# Design review: a minibinder for a bacterial nucleotidyl transferase domain

Target, a bacterial polymerase nucleotidyl transferase domain-containing protein: MNKLISQHQAKIVDTAKKLDIIYLALFGSYARGEETKNSDVDLLVEFDGSKRKSLFDLMEAEEQLGRLLGRKVDLVSRSGISRYIKPYIMDDIKVIYAQNT

Starting binder, 65 residues: MLELIKKIAKKYQEKVRKYGLEEDIPFYDEDGNQVAYIFLDKDGYLVLHVYEDGKVVYEERKPLN

Backbone model:
């Protein structure tokens, strides 16, 4: 797991629970160890399906996680990824938090 | 409200381009009313509809290229 994530993991999980997130995973350059200082932190997210979540909530979660990490966060809905891109993202995935159902 | 929705829609368009997102996404206000909707049409345009009283009062349609 990337050091930025592991150093903040308890706070990330606490924030995710407060925002009704049930799945959060790292992908992209930070998951591959290829990040630069200008790289976005790419996170795959799923919200609790029993909650009324919208694009407003995605942006709020992105902002809160960004403040926590001191980096620009790019939050991507797990259900929104096209079938053509999904294999490439899933090859690099590092699960930060997953709520058991 | 409209200007915030437009700002968020622009950021979302960048994600659609980057990750090939195919999900239709609503905007809900605090009362649970759908105030906007973003979707990808069959011609590859990202469409934003903004509602007032259940009617589209603003539409924006942008290509993904």
């Amino acid at each position: 797991m990337n050091k930025l994530i592991s150093q903040h993991q308890a706070k990330i999980v606490d924030t995710a629970k407060k925002l009704d997130i049930i799945y959060l995973a790292l992908f992209g350059s930070y998951a591959r160890g290829e990040e630069t200082k200008n790289s976005d932190v790419d996170l795959l997210v799923e919200f609790d399906g029993s909650k009324r979540k919208s694009l407003f909530d995605l942006m709020e979660a992105e902002e809160q996680l960004g403040r926590l990490l001191g980096r620009k966060v790019d939050l991507v809905s797990r259900s929104g990824i096209s079938r053509y891109i999904k294999p490439y993202i899933m090859d690099d995935i590092k699960v930060i938090y997953a709520q058991n159902t | 409200m409209l200007e915030l929705i437009k700002k968020i829609a622009k950021k979302y368009q960048e994600k659609v381009r980057k990750y090939g997102l195919e999900e239709d996404i609503p905007f809900y206000d605090e009362d649970g009313n759908q105030v906007a909707y973003i979707f990808l049409d069959k011609d590859g345009y990202l469409v934003l509809h903004v509602y007032e009283d259940g009617k589209v009062v603003y539409e924006e349609r942008k290509p993904l290229n």

The site on the target combines a hydrophobic helical patch (L55, F56, M59), an acidic group (D42, E62, D74) and a stretch running from V76 to I85. The binder meets it mainly with its first helix, the following loop and its first strand. All structures and binding outcomes here are computed, not measured.

Each round mutates the working design, the best binder so far, and is compared with it. Mutations come in groups, so their individual effects can only be inferred.

## 1. L4V, P26S, F27S

The predicted annotation for L4V, P26S and F27S is affinity-reducing. No reliable pose emerges. In the starting binder, L4 rests on target F56, while on the first strand P26 makes a backbone hydrogen bond with target L55 and binder F27 covers L55 and F56. Smaller side chains probably leave this hydrophobic patch poorly covered, and serine lacks proline's hold on backbone shape.

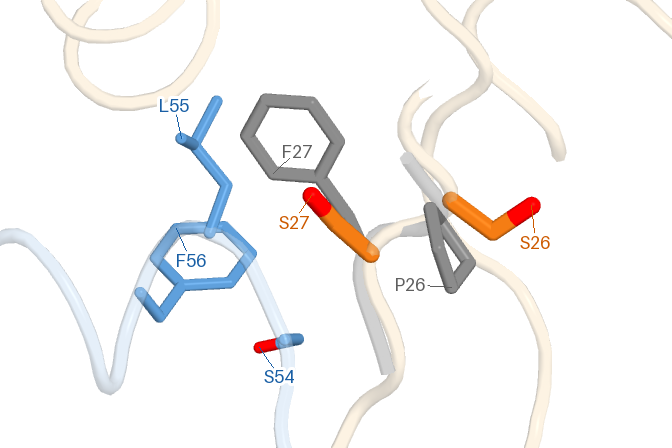
F27S and P26S near target S54, L55 and F56, with old side chains in gray, new ones in orange and target residues in blue. The close-ups each come from a single predicted structure, whose polar contacts are dashed; a bond that most other predictions lack is treated as absent in the text.

## 2. M1E, K15S, L21V

In the event of M1E, K15S and L21V, predicted affinity falls sharply. The model cannot place this variant with confidence. Binder K15, on the first helix, normally forms salt bridges with target E62 and D74 and a hydrogen bond to the L75 backbone, and serine has neither the charge nor the reach. M1E also puts an acid where methionine touches target F56, and L21V shortens the side chain lying against target G80 and I81.

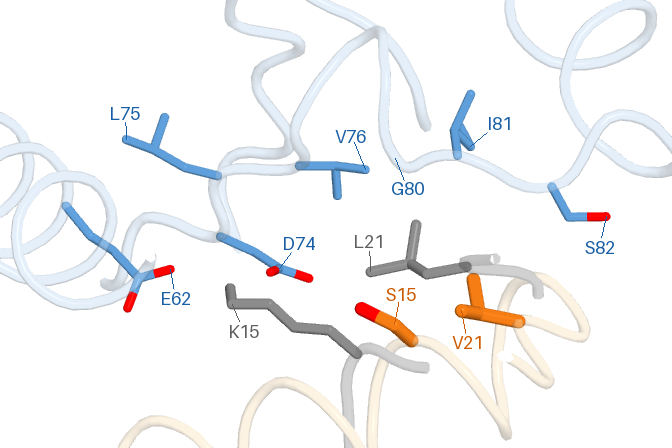
K15S and L21V with target E62, D74, L75, G80 and I81.

## 3. Y12L, E30Q

Once Y12L and E30Q are in the sequence, affinity is expected to be much lower. The pose becomes uncertain. Binder Y12 leans from the helix onto target L55, whereas E30 sits in a loop with no lasting target contact. Losing the broad aromatic ring is the likelier cause, though an indirect effect of E30Q remains possible.

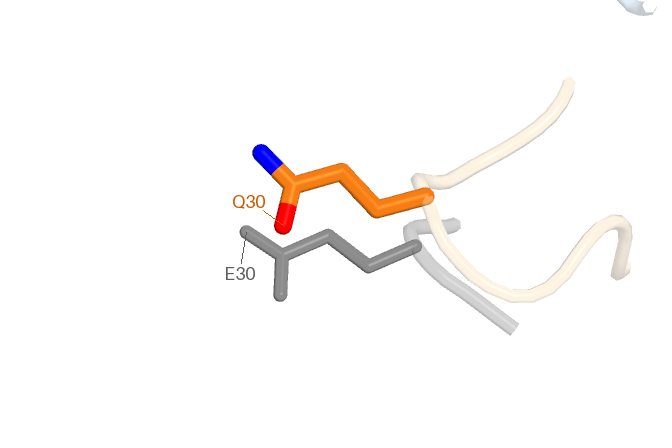
E30Q, overlaid on the earlier design's pose, with no target residue near enough to draw.

## 4. M1N, E23Q

The M1N and E23Q changes seem to hurt predicted binding badly. No dependable pose is found. The binder's loop residue E23 hydrogen-bonds to target S77, S79 and the G80 backbone. Glutamine is similar in size, but its neutral amide may accept these bonds less well than a carboxylate. Asparagine at position 1 is also a poor hydrophobic partner for target F56.

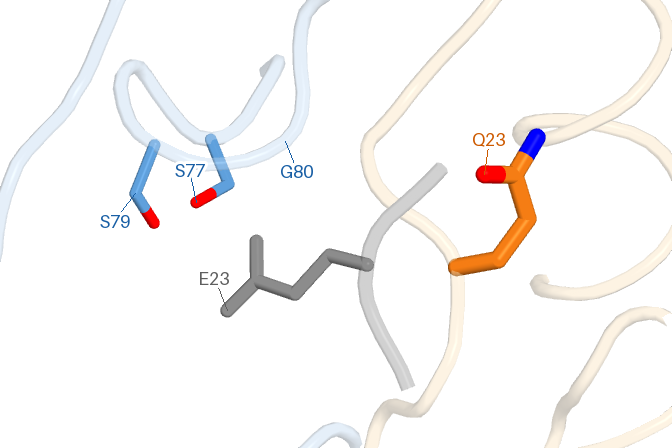
E23Q, overlaid on the earlier design's pose, beside target S77, S79 and G80.

## 5. K15V, E22M

The computed annotation for K15V and E22M is strongly affinity-reducing. The placement is again unreliable. Valine cannot pair with target E62 and D74 as lysine does. Binder E22 lies against target S82 and bonds to G80 through its backbone, which methionine could in principle still do, so suspicion falls mainly on K15V.

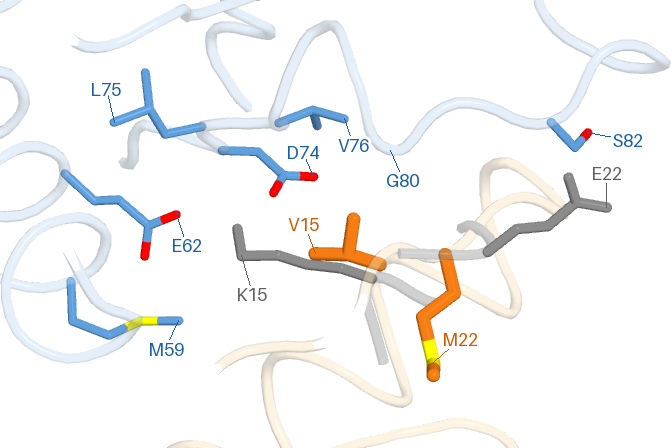
K15V and E22M, overlaid on the earlier design's pose, near target E62, D74, G80 and S82.

## 6. K18A, E23R, F27M

With K18A, E23R and F27M, affinity will probably drop steeply in the prediction. The variant has no trustworthy pose. Alanine removes binder K18's salt bridges with target D42 and D74. Arginine offers hydrogen-bond donors where the target's S77–G80 segment appears to prefer an acceptor, and methionine replaces the flat ring over target L55 and F56 with a flexible chain.

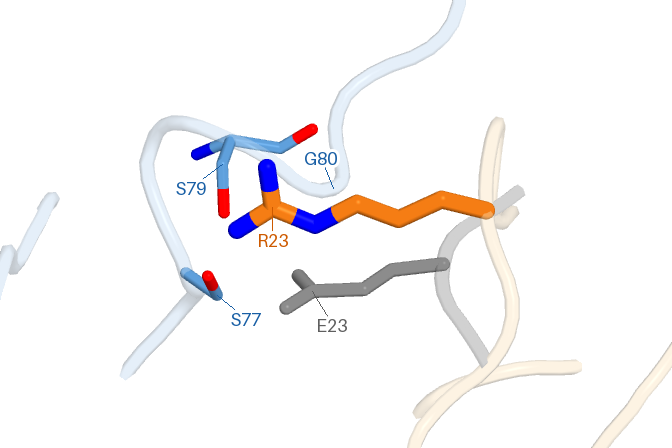
E23R, overlaid on the earlier design's pose, beside target S77, S79 and G80.

## 7. L21Q, E22A

Once L21Q and E22A are in place, modelled affinity is far lower. The binder's position is left unresolved. Glutamine brings a polar group to where leucine meets target G80 and I81, and alanine offers less surface to target S82. Together they may loosen the binder loop's fit.

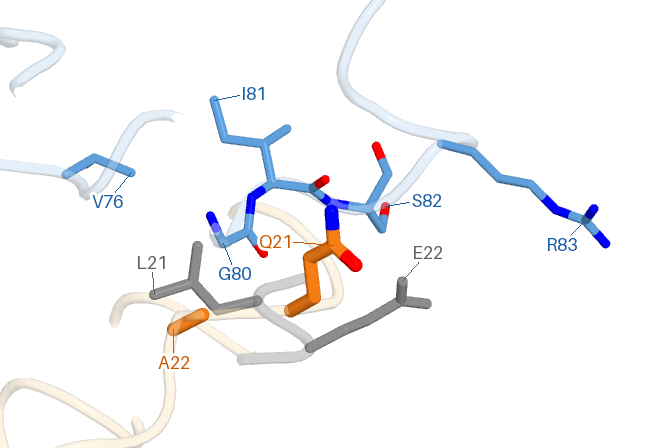
L21Q and E22A, overlaid on the earlier design's pose, near target G80, I81 and S82.

## 8. L4R, I25M

The L4R and I25M changes appear to help predicted binding. The partners stay the same: binder R4 touches target F56, and M25, on the first strand, touches target L55. Arginine can lay its long chain against an aromatic ring while keeping its charge in water, and unbranched methionine may mold better to L55, but the contacts alone do not explain the gain. Both mutations enter the working design.

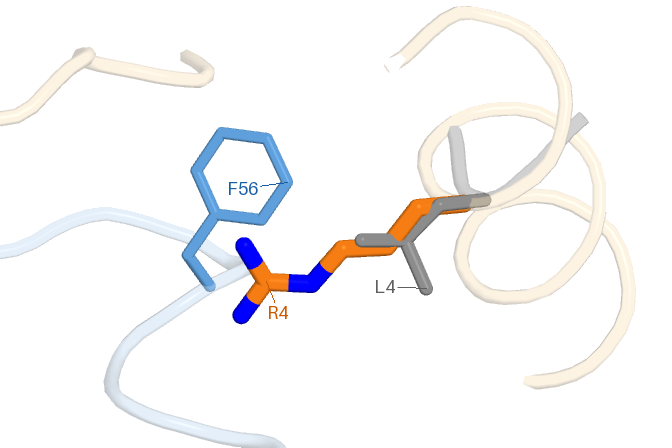
L4R next to target F56.

## 9. R4G, Y19Q

For R4G and Y19Q, the predicted annotation is strongly affinity-reducing. The model finds no convincing pose. Binder Y19, at the end of the helix, sets its ring against target F27, D74 and V76 and hydrogen-bonds to D42 and D74. Glutamine is unlikely to fill both roles. Glycine leaves no side chain for target F56 and may weaken the helix.

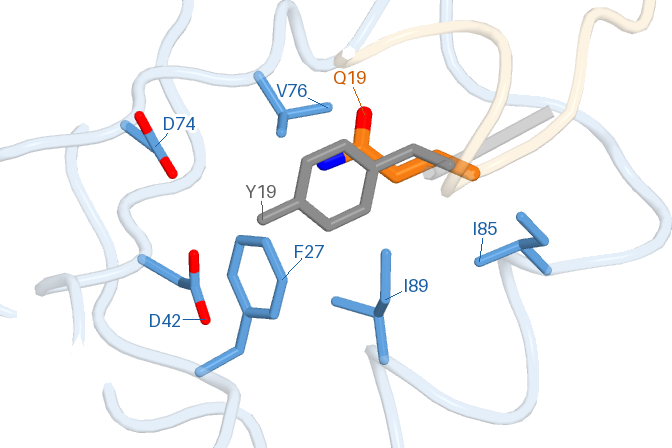
Y19Q among target F27, D42, D74 and V76.

## 10. I5F, G20S, F27V

In the event of I5F, G20S and F27V, a large fall in affinity is predicted. No clear pose results. Binder I5 and F27 both contact target F56, so enlarging one and shrinking the other may spoil their fit. Binder G20 only grazes target S82 and I85, which says little about serine's effect.

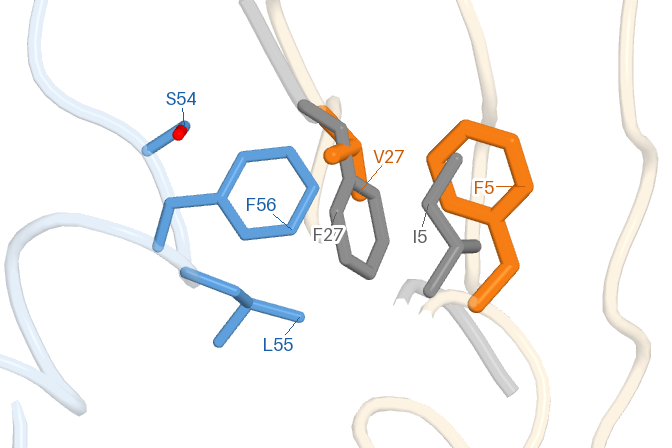
F27V and I5F near target S54, L55 and F56.

## 11. K15T, L21N, E23K

Once K15T, L21N and E23K are introduced, computed affinity is much lower. The pose is doubtful. Threonine gives up the charge facing target E62 and D74, asparagine makes the contact with target I81 polar, and lysine reverses the charge beside target S79 and G80. Any of these could account for the decline.

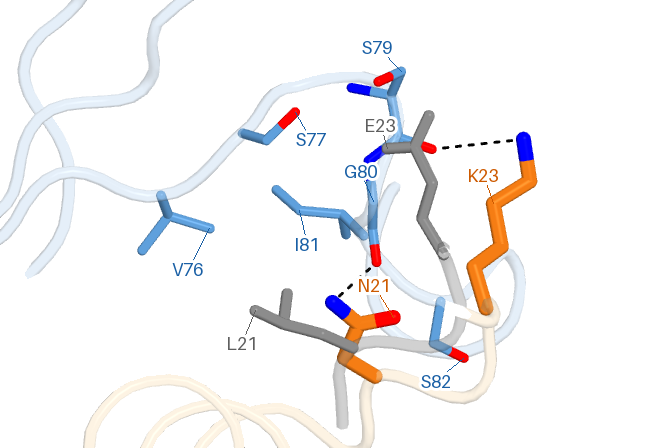
E23K and L21N beside target S77, S79, G80 and I81.

## 12. L21K, M25F, G32A

The L21K, M25F and G32A changes seem to hurt predicted binding considerably. The complex cannot be modelled with confidence. Lysine puts a charge near hydrophobic target I81, and a rigid phenyl ring may crowd target L55. Binder G32 makes a backbone hydrogen bond to target R52, possibly from a loop shape that alanine adopts less easily.

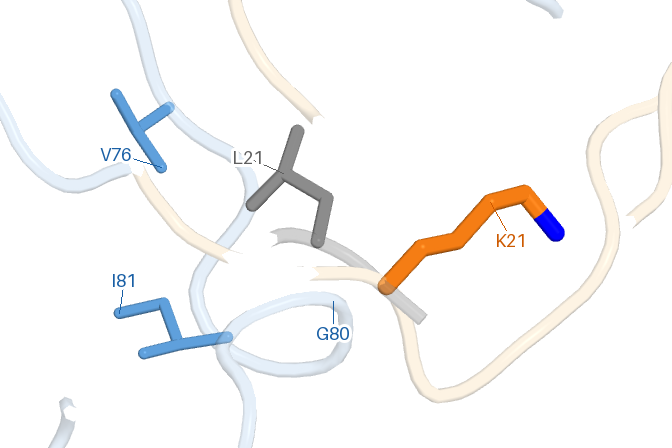
L21K near target V76, G80 and I81.

## 13. R4F, I8K, V35A

The modelled annotation for R4F, I8K and V35A is strongly affinity-reducing. No secure pose is obtained. Binder I8 sits on the helix against target L55, F56 and M59, where burying a lysine is probably costly. Phenylalanine at position 4 and alanine at position 35, on the second strand, also alter the surface offered to target F56.

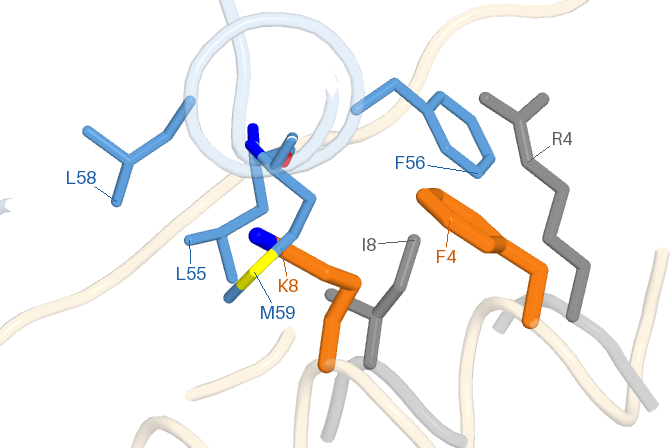
I8K and R4F, overlaid on the earlier design's pose, near target L55, F56 and M59.

## 14. I8V, G20H, K62M

With I8V, G20H and K62M, predicted affinity rises sharply. Binder V8 keeps its contacts with target L55, F56 and M59. H20 rests on target I85, which glycine only brushed, while binder M62, on the fourth strand, has no persistent target contact. Elsewhere, binder K15 gains contact with target M59 and K18 gains a salt bridge with target D40, though V35 leaves target F56.

The smaller valine may let the helix settle differently while histidine extends the interface, but no mutation can be credited alone. All three join the working design.

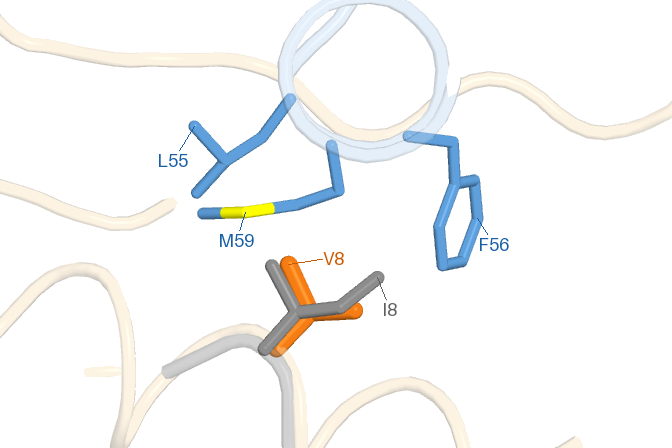
I8V against target L55, F56 and M59.

## 15. K15E, Y19H

Once K15E and Y19H are in the sequence, affinity is predicted to be far lower. Binder E15 sits close to target E62 and D74, replacing salt bridges with likely repulsion. H19 still touches target F27 and V76 and hydrogen-bonds to D74, but the shorter side chain loses the bond to D42.

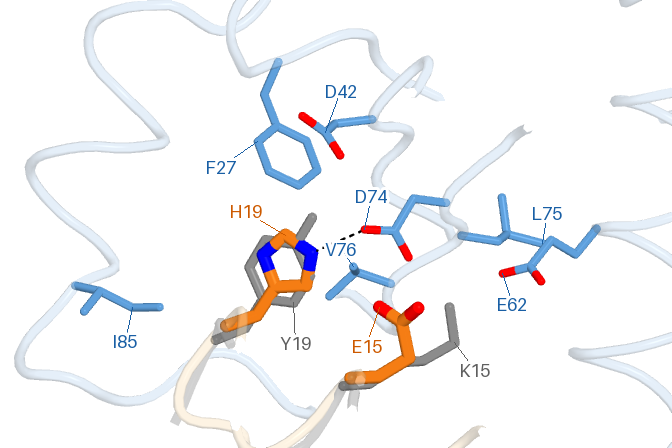
Y19H and K15E among target F27, D42, E62, D74 and V76.

## 16. R4S, Y12L, E23D

The R4S, Y12L and E23D changes seem to hurt greatly in the prediction. Binder S4 hardly reaches target F56, although L12 still touches L55. D23 keeps the hydrogen bond to target S79 but loses S77, suggesting that length matters as well as charge. Binder K15 also loses target M59, K18 loses D40, and Y28 loses its backbone bond to S54.

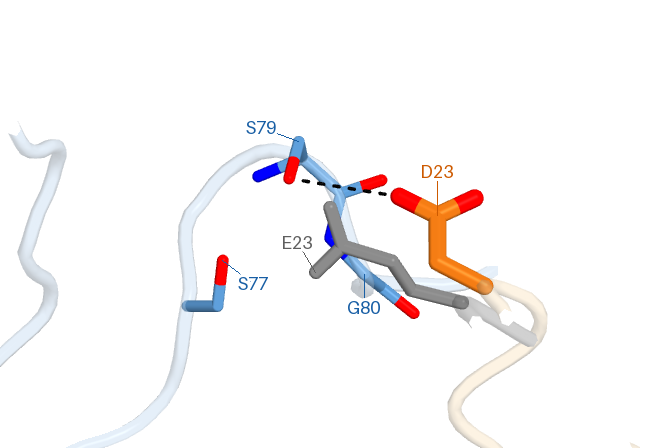
E23D beside target S77, S79 and G80.

## 17. Y12W, Y19K

The predicted annotation for Y12W and Y19K is affinity-reducing. Binder W12 spreads from target L55 onto L58 and M59. K19 forms salt bridges with target D42 and D74 and keeps V76, but loses target F27. Binder K11 gains a salt bridge with target E63, while K15, L21 and E23 lose packing against target M59, G80 and S79, respectively. The new contacts apparently fail to offset the missing ring at position 19 and the looser fit nearby.

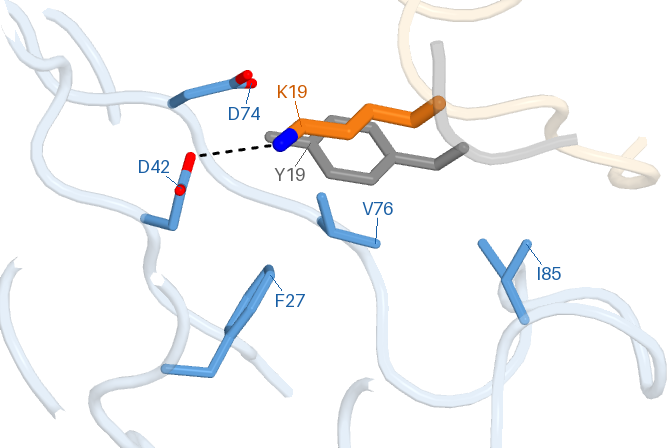
Y19K among target F27, D42, D74 and V76.

## 18. K15Y, M25V

In the event of K15Y and M25V, affinity is expected to decrease steeply. Binder Y15 lies against target E62 and D74 and hydrogen-bonds to them, but lysine's salt bridges, M59 contact and bond to the L75 backbone are gone. V25 still touches target L55, and binder K11 picks up a salt bridge with target E62. Neutral hydrogen bonds seem a poor substitute for charge here, though the smaller valine may contribute.

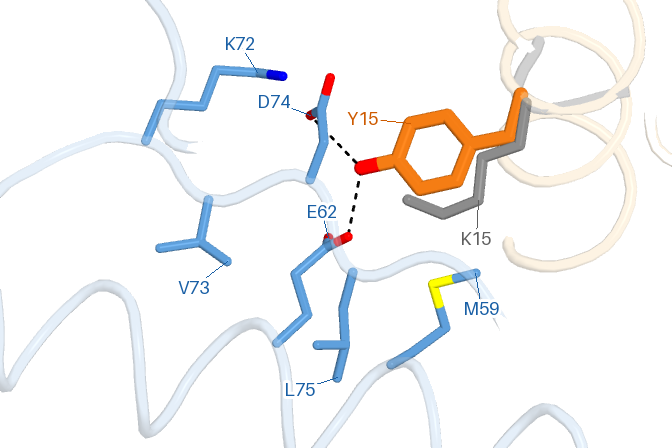
K15Y near target M59, E62, D74 and L75.

## The resulting design

The best design comes from round 14 and carries L4R, I8V, G20H, I25M and K62M. It is predicted to bind far better than the starting binder, with a confidently modelled interface.

Final binder: MLERIKKVAKKYQEKVRKYHLEEDMPFYDEDGNQVAYIFLDKDGYLVLHVYEDGKVVYEERMPLN

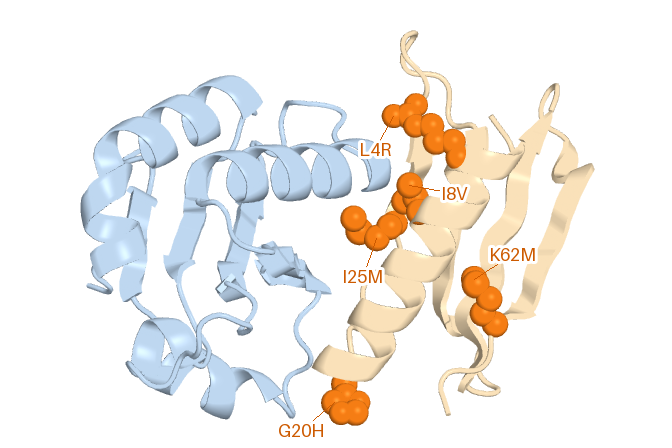
The final complex, with the target in pale blue, the binder in pale orange and side chains that differ from the start as orange spheres.

## What this target wants

Over target L55, F56 and M59, the predictions favor hydrophobic cover from binder M1, I5, V8, Y12, M25 and F27, with a long arginine at position 4. Variants that put a charge at position 8 or remove the ring at 12 or 27 fare worse, and added bulk is no sure gain. Binder P26, Y28 and G32 supply backbone hydrogen bonds along the target's R52–L55 segment.

At the target's acidic group, the predictions favor lysines at binder positions 15 and 18, with tyrosine at 19 to combine ring packing and hydrogen bonding. Every variant replacing K15 or Y19 does worse, so an acid or neutral residue at 15 and a shorter or nonaromatic one at 19 look best avoided.

Along target S77–I85, they favor binder H20 against I85, hydrophobic L21 against I81, the E22 backbone paired with G80, and a full-length glutamate at 23. Variants with a polar residue at 21, or a neutral, positive or shorter one at 23, all decline. Since no mutation is tested alone, these preferences remain inferences from combined changes.